# Working through a minibinder against a DUF86 domain-containing protein

The starting design was a 65-residue minibinder with three helices, and its target was a DUF86 domain-containing protein.

Target sequence: MKNDVVYLKHIRDAMRKIIRYISGKSKEDFLKEELLQDGVIRQLEVIGEAVKNLSFRITLEHPEIPWKGMAGLRDILIHKYNKIDLERVWKIVSEDIPKTLERIERLLERM

Starting binder sequence: MKEMTPREREFFNFMQRRMDEFEELFRRGDEEGEAALARRVAAEVEENFGEEFVERFYEKYGDER

The predicted pose of the binder on its target:
């Protein structure tokens, strides 16, 4: 899709912001700092919404990028009857986001 | 008309299942598994569908979301 690059750049920028926000922070810091939590959660929502705008060409041609997991980020963060699982959020941003960003950046370089 | 033929649906569903497998390996950190799966997917796509079918699929549906 002609707009795929735009959405991929939105995803990249949101992931870069998350990494910057948590730089030098521990899990304990994250669990205590509400402003940090809010900033990270907002960027995860941006990622989830942007991924939903990507074409089948991008998502099917690059199955090594966890598109479905990213699209589900909004659902994970917003539960009608449950609180946000901040420990799960920390695991995602500390472990998954750096690996996924690397793959997104490689994809953008080839575009 | 955006209805997929049975074969087009088969390819789409096959790729969706492969994406699920990649995500499981990603969560485990299994890099060797990801490389092996990538090779298997490429071979299965070529054997079961072929390049011309895949090109036509993306020409027809590639811009869908």
């Amino acid at each position: 899709m002609k707009n795929d690059v735009v959405y991929l750049k939105h995803i990249r920028d949101a992931m870069r912001k998350i990494i910057r926000y948590i730089s030098g922070k521990s899990k304990e810091d994250f669990l205590k700092e509400e402003l940090l939590q809010d900033g990270v959660i907002r960027q995860l929502e941006v990622i989830g919404e942007a991924v939903k705008n990507l074409s089948f060409r991008i998502t099917l041609e690059h199955p090594e990028i966890p598109w479905k997991g990213m699209a589900g980020l909004r659902d994970i963060l917003i539960h009608k009857y449950n609180k946000i699982d901040l420990e799960r959020v920390w695991k995602i941003v500390s472990e998954d986001i750096p690996k996924t960003l690397e793959r997104i950046e490689r994809l953008l370089e080839r575009m | 008309m955006k209805e997929m033929t049975p074969r087009e649906r088969e390819f789409f569903n096959f790729m969706q299942r492969r994406m699920d497998e990649f995500e499981e390996l990603f969560r485990r950190g299994d890099e060797e598994g990801e490389a092996a799966l990538a090779r298997r997917v490429a071979a299965e796509v070529e054997e079961n569908f072929g390049e011309e079918f895949v090109e036509r699929f993306y020409e027809k549906y590639g811009d869908e979301r």

Binder helix 1 laid F12, M15, M19, F22 and F26 along a surface that included target F56, L60, P63 and P66, while binder Q16, D20 and E23 gathered around target K68. From helix 2, E34 formed a salt bridge with target R103. Helix 3 and the C-terminal tail met the target around F56 and R57.

All structures here were predicted, and every effect on binding was judged by computation from the modelled interface, with nothing measured.

## Trial 1: Position 61

The predicted outcome of replacing Y with H at position 61 was better engagement of the target. Both rings, on helix 3, only grazed target F56, but binder F57 now settled against target L60. The benefit may therefore have been indirect. H61 was carried forward in the working design, the best version so far.

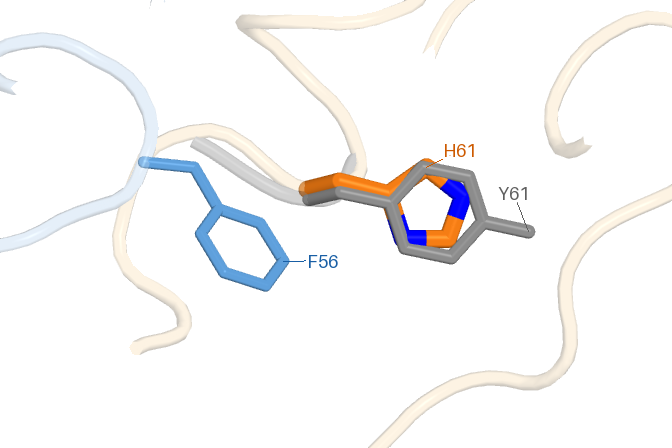
Y to H at position 61 near target F56, with the old side chain gray, the new one orange and target residues blue. Dashes in these pictures mark polar contacts in a single prediction; the text follows the consensus of the predictions, so the two can differ.

## Trial 2: Position 62

The binder was altered by G to Y at position 62, and its predicted grip loosened greatly. This tail glycine had hydrogen bonded through its backbone to target S55 and to the backbones of target F56 and R57. The variant could not be placed reliably. Glycine adopts backbone angles that other residues find difficult, which these bonds may have required.

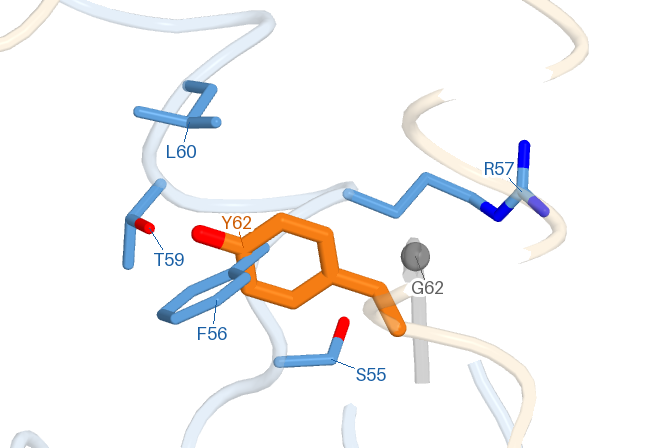
G to Y at position 62, overlaid on the earlier pose, with target S55, F56, R57 and L60.

## Trial 3: Position 11

F to I at position 11 was a large loss for predicted binding. Neither residue made steady contact with the target from this helix 1 site, yet binder F57 lost its packing against target L60. Perhaps the phenylalanine supported the binder's own fold and so helped position helix 3.

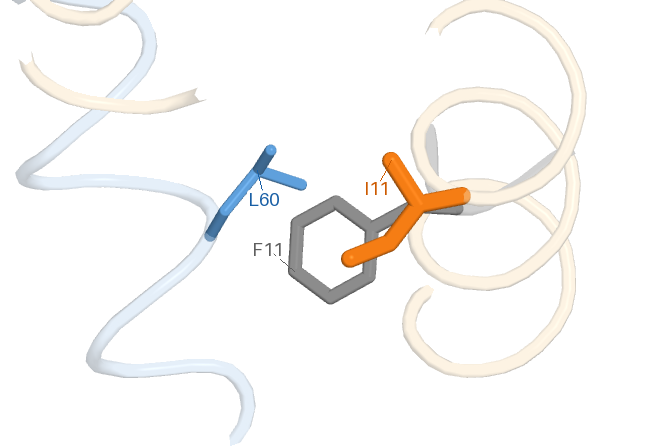
F to I at position 11, shown with target L60.

## Trial 4: Position 61

With H to L at position 61, the modelled interaction lost much strength against the working design. Where histidine had brushed target F56, leucine rested on target R57, and binder M15 reached target P63. However, binder F12 left target F56, while binder Q16 and M19 both lost contact with target K68. The new packing seemingly came at the expense of helix 1.

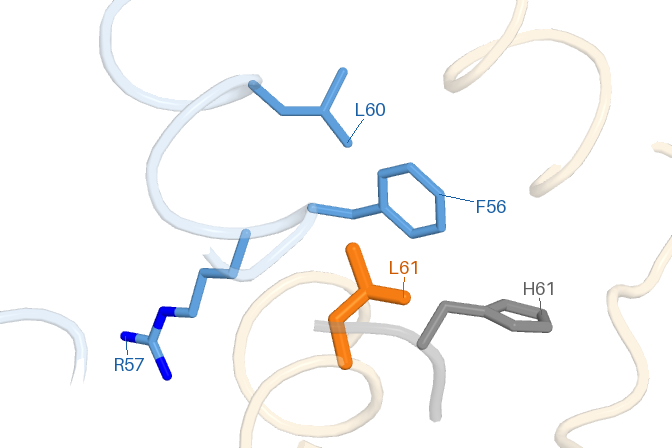
H to L at position 61, with target F56, R57 and L60.

## Trial 5: Position 65

When R to F at position 65 went ahead, the working design remained the better predicted binder. The terminal arginine had hydrogen bonded to the backbone of target K52 and lain against target N53. Phenylalanine, whose side chain cannot donate such a bond, only skimmed target K52 through F56. A greasy ring may have suited this largely polar edge poorly.

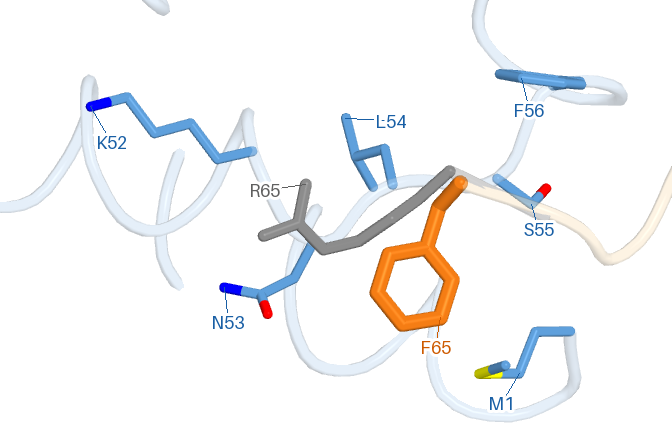
R to F at position 65, with target M1 and K52 through F56.

## Trial 6: Position 23

On replacing E with K at position 23, predicted binding went down sharply. From helix 1, glutamate had nestled against target P66 and K68 and hydrogen bonded to the target backbone at K68 and G69. The variant had no dependable placement. A lysine side chain cannot accept hydrogen bonds from backbone amides, and its charge probably repelled target K68.

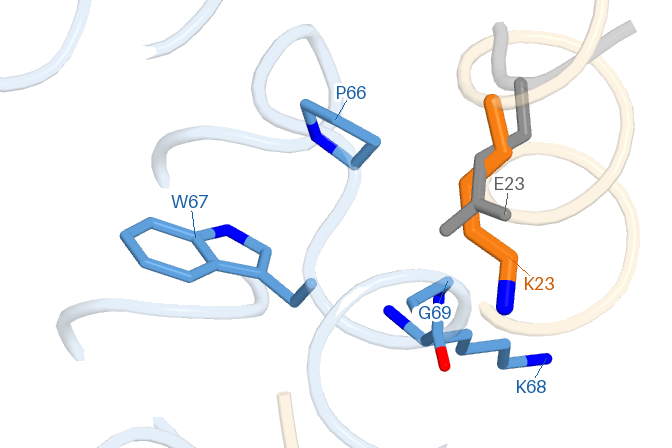
E to K at position 23, overlaid on the earlier pose, with target P66 through G69.

## Trial 7: Positions 12, 22 and 64

The outcome of F to W at position 12, F to L at position 22 and E to L at position 64 was a large loss in predicted engagement. On helix 1, W12 kept target F56 but lost L60, and L22 kept target P63 but lost E64. In the tail, L64 still touched target F56 but lacked the earlier backbone hydrogen bond. Binder M19 also left target P63, and binder G62 lost its bond to target S55. This trial alone could not assign the damage to one replacement.

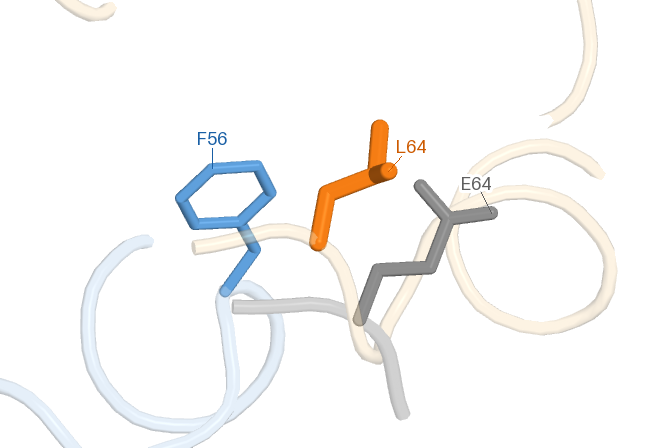
E to L at position 64, with target F56.

## Trial 8: Position 62

Altering G to K at position 62 loosened the computed grip. Glycine's backbone bonds to target S55, F56 and R57 gave way to a faint touch on S55. Binder F57 shifted from target L60 to F56, binder H61 also leaned on target F56, and binder E55 formed a salt bridge with target R57. These additions apparently did not repay the lost bonds.

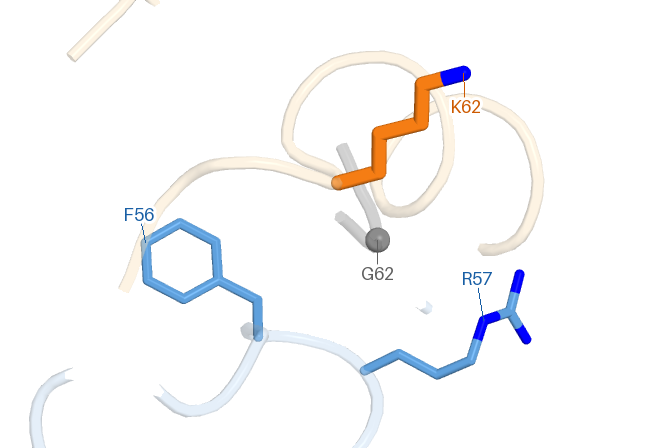
G to K at position 62, with target F56 and R57.

## Trial 9: Position 65

R to S at position 65 was predicted to be roughly binding-neutral, and it was not kept. Serine gave up arginine's bond to the backbone of target K52 and only brushed target K52 through F56. Phenylalanine had done likewise and fared worse, which suggested that its bulk or greasiness had mattered more than the missing bond.

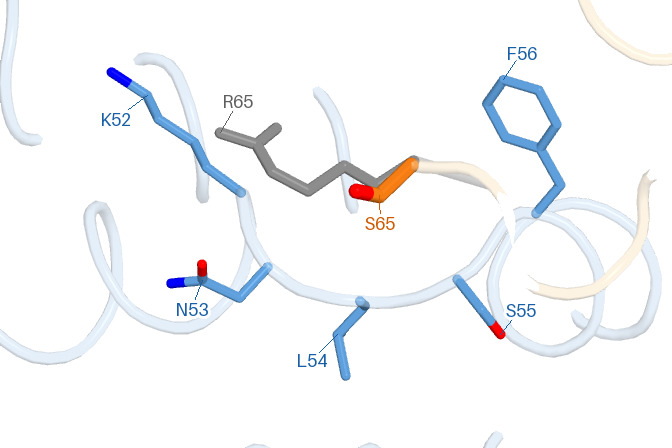
R to S at position 65, with target K52 through F56.

## Trial 10: Position 22

With F to L at position 22 alone, the modelled interaction kept about the strength of the working design. Leucine retained target P63 and lost target E64, while binder M15 gained contact with target P63. A smaller hydrophobic residue thus seemed adequate, so the loss in trial 7 probably arose from the other replacements or their combination. The working design kept F22.

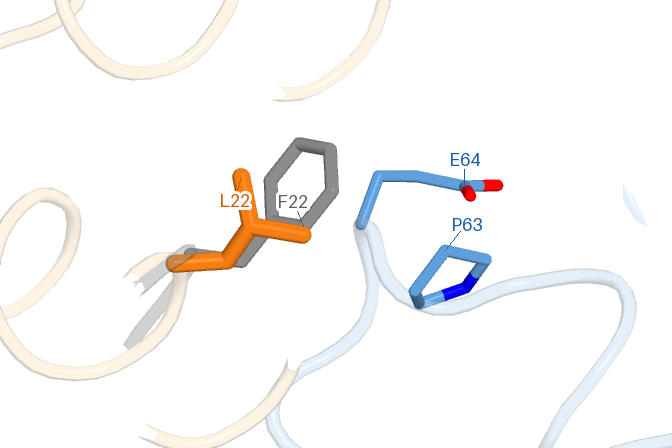
F to L at position 22, with target P63 and E64.

## Trial 11: Positions 1, 18 and 65

When M to P at position 1, R to M at position 18 and R to Q at position 65 went ahead together, the working design was outperformed in predicted binding. Neither the N-terminal residue nor position 18 on helix 1 contacted the target steadily, before or after. Binder Q65 stayed against target N53 and hydrogen bonded to its backbone instead of that of target K52. This small shift did not clearly explain the gain, and no single replacement could be credited. All three joined the working design.

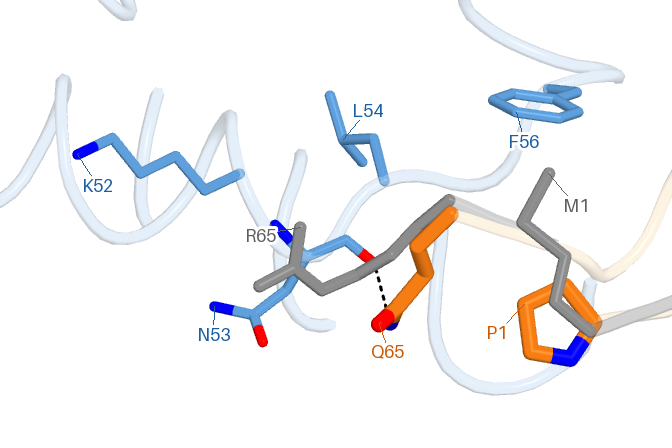
R to Q at position 65 and M to P at position 1, with target K52, N53, L54 and F56.

## Trial 12: Position 26

On replacing F with K at position 26, predicted binding fell steeply. This helix 1 ring had sat among target P66, D96, K99 and R103, with its backbone hydrogen bonded to K99. No convincing bound arrangement emerged for the variant. Lysine and arginine have long hydrocarbon stems that can cradle a ring, so the replacement probably removed useful packing while bringing like charges together.

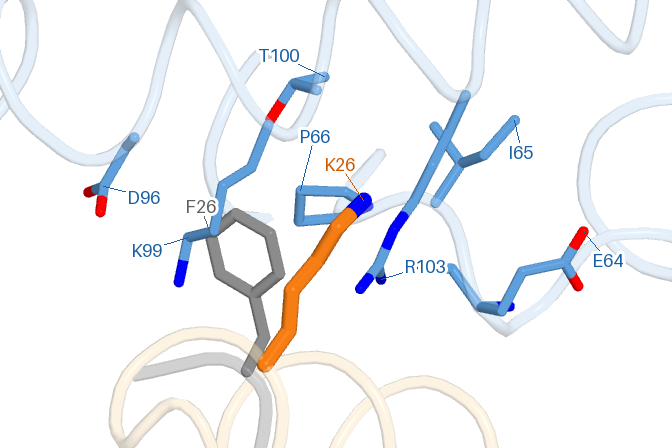
F to K at position 26, overlaid on the earlier pose, with target P66, D96, K99 and R103.

## Trial 13: Positions 22, 34 and 58

For F to W at position 22, E to K at position 34 and Y to F at position 58, the computed outcome was a large loss of engagement. Previously, binder F22 had covered target P63 and E64, binder E34 had paired with target R103, and binder Y58 had lain against target R57, L60 and E61. The variant's position was too uncertain to read new contacts. Charge reversal opposite target R103 was a plausible cause, but it was never tested alone.

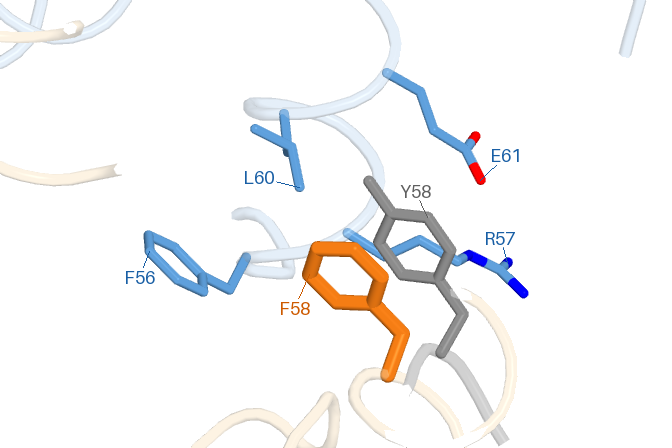
Y to F at position 58, with target F56, R57, L60 and E61.

## Trial 14: Position 26

The binder was altered by F to Y at position 26, and its expected grip became far looser. Tyrosine kept phenylalanine's contacts and added hydrogen bonds to target T100 and the backbone of target D96, while binder F22 lost target E64. These contacts did not readily explain so large a loss. One possibility was that the hydroxyl cost more to strip of water and accommodate than its bonds returned.

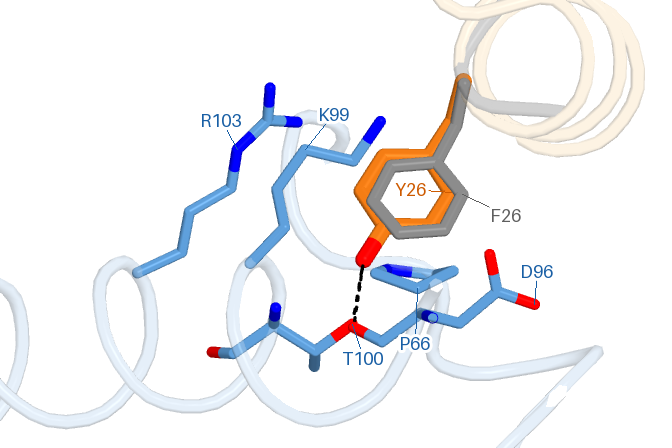
F to Y at position 26, with target P66, D96, K99, T100 and R103.

## Trial 15: Positions 4, 26 and 29

Together, M to Y at position 4, F to Q at position 26 and G to E at position 29 were a heavy loss for predicted binding. Binder loop residues M4 and G29 had only grazed target F56 and K99, respectively, and the variant could not be seated with confidence. Losing the binder's F26 ring was the likeliest cause given trials 12 and 14, although the other replacements may have contributed.

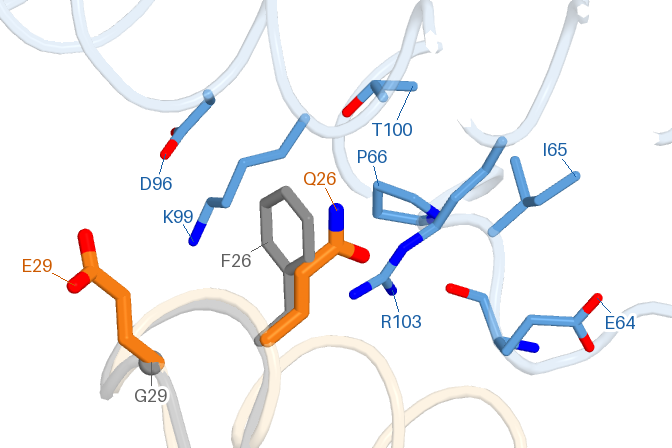
F to Q at position 26 and G to E at position 29, overlaid on the earlier pose, with target P66, D96, K99 and R103.

## Trial 16: Position 62

With G to A at position 62, the modelled interaction lost strength against the working design. Alanine lacked glycine's backbone bonds and scarcely reached target S55. Binder F57 left target L60, and binder Y58 lost its backbone bond to target R57, although binder E55 gained a salt bridge to that arginine. Even a methyl group seemed too much for this turn.

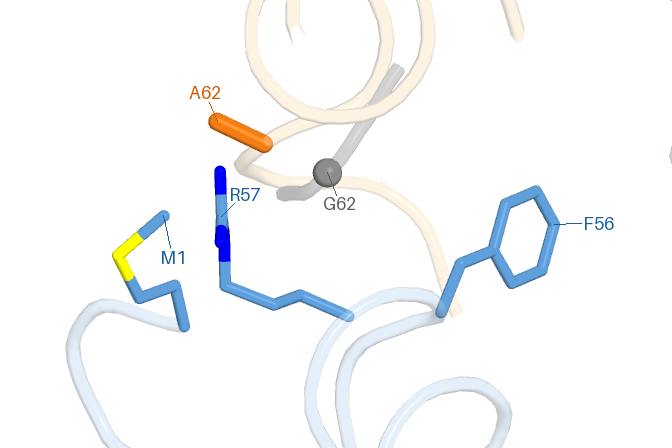
G to A at position 62, with target M1, F56 and R57.

## Trial 17: Position 45

When V to K at position 45 went ahead, the variant was predicted to outperform the working design. Valine on helix 2 had made no steady target contact, whereas the longer, positive lysine formed a salt bridge with target E61. Binder Y58 also gained a hydrogen bond to that glutamate, and binder M15 reached target P63. Giving the acidic side chain polar partners plausibly explained the gain, and K45 was kept.

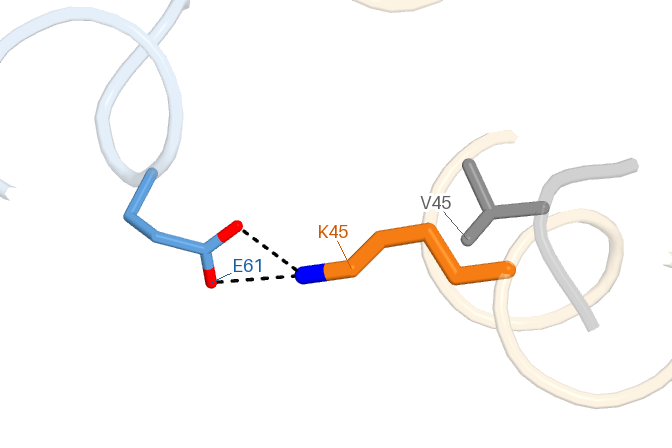
V to K at position 45, with target E61.

## The final design

The best design came from trial 17 and was predicted to bind far better than the start. It carried M to P at position 1, R to M at position 18, V to K at position 45, Y to H at position 61 and R to Q at position 65.

Final binder sequence: PKEMTPREREFFNFMQRMMDEFEELFRRGDEEGEAALARRVAAEKEENFGEEFVERFYEKHGDEQ

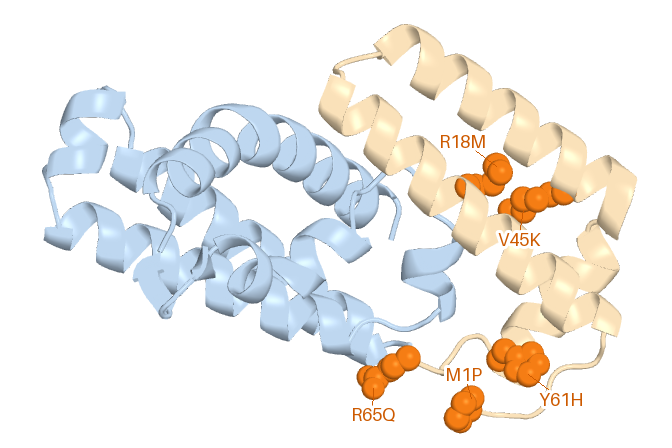
The final complex, with the target pale blue, the binder pale orange and side chains that differ from the start as orange spheres.

## What this target wants from a binder

The predictions favored a hydrophobic face on binder helix 1, built from F12, M15, M19, F22 and F26. Position 22 tolerated leucine, but position 26 preferred phenylalanine even to tyrosine. Around that face, they favored complementary charges: binder D20 and E23 by target K68, binder E34 opposite target R103, and binder K45 opposite target E61.

Toward the binder's C-terminus, they favored aromatic F57 and Y58 against target L60, histidine at position 61, and glycine at position 62 for backbone pairing with target F56 and R57. Polar residues fared better than phenylalanine at binder position 65.

The predictions argued against adding a side chain at binder position 62, placing lysine at position 23 or 26, and exchanging F11 for isoleucine, even though F11 made no steady contact with the target.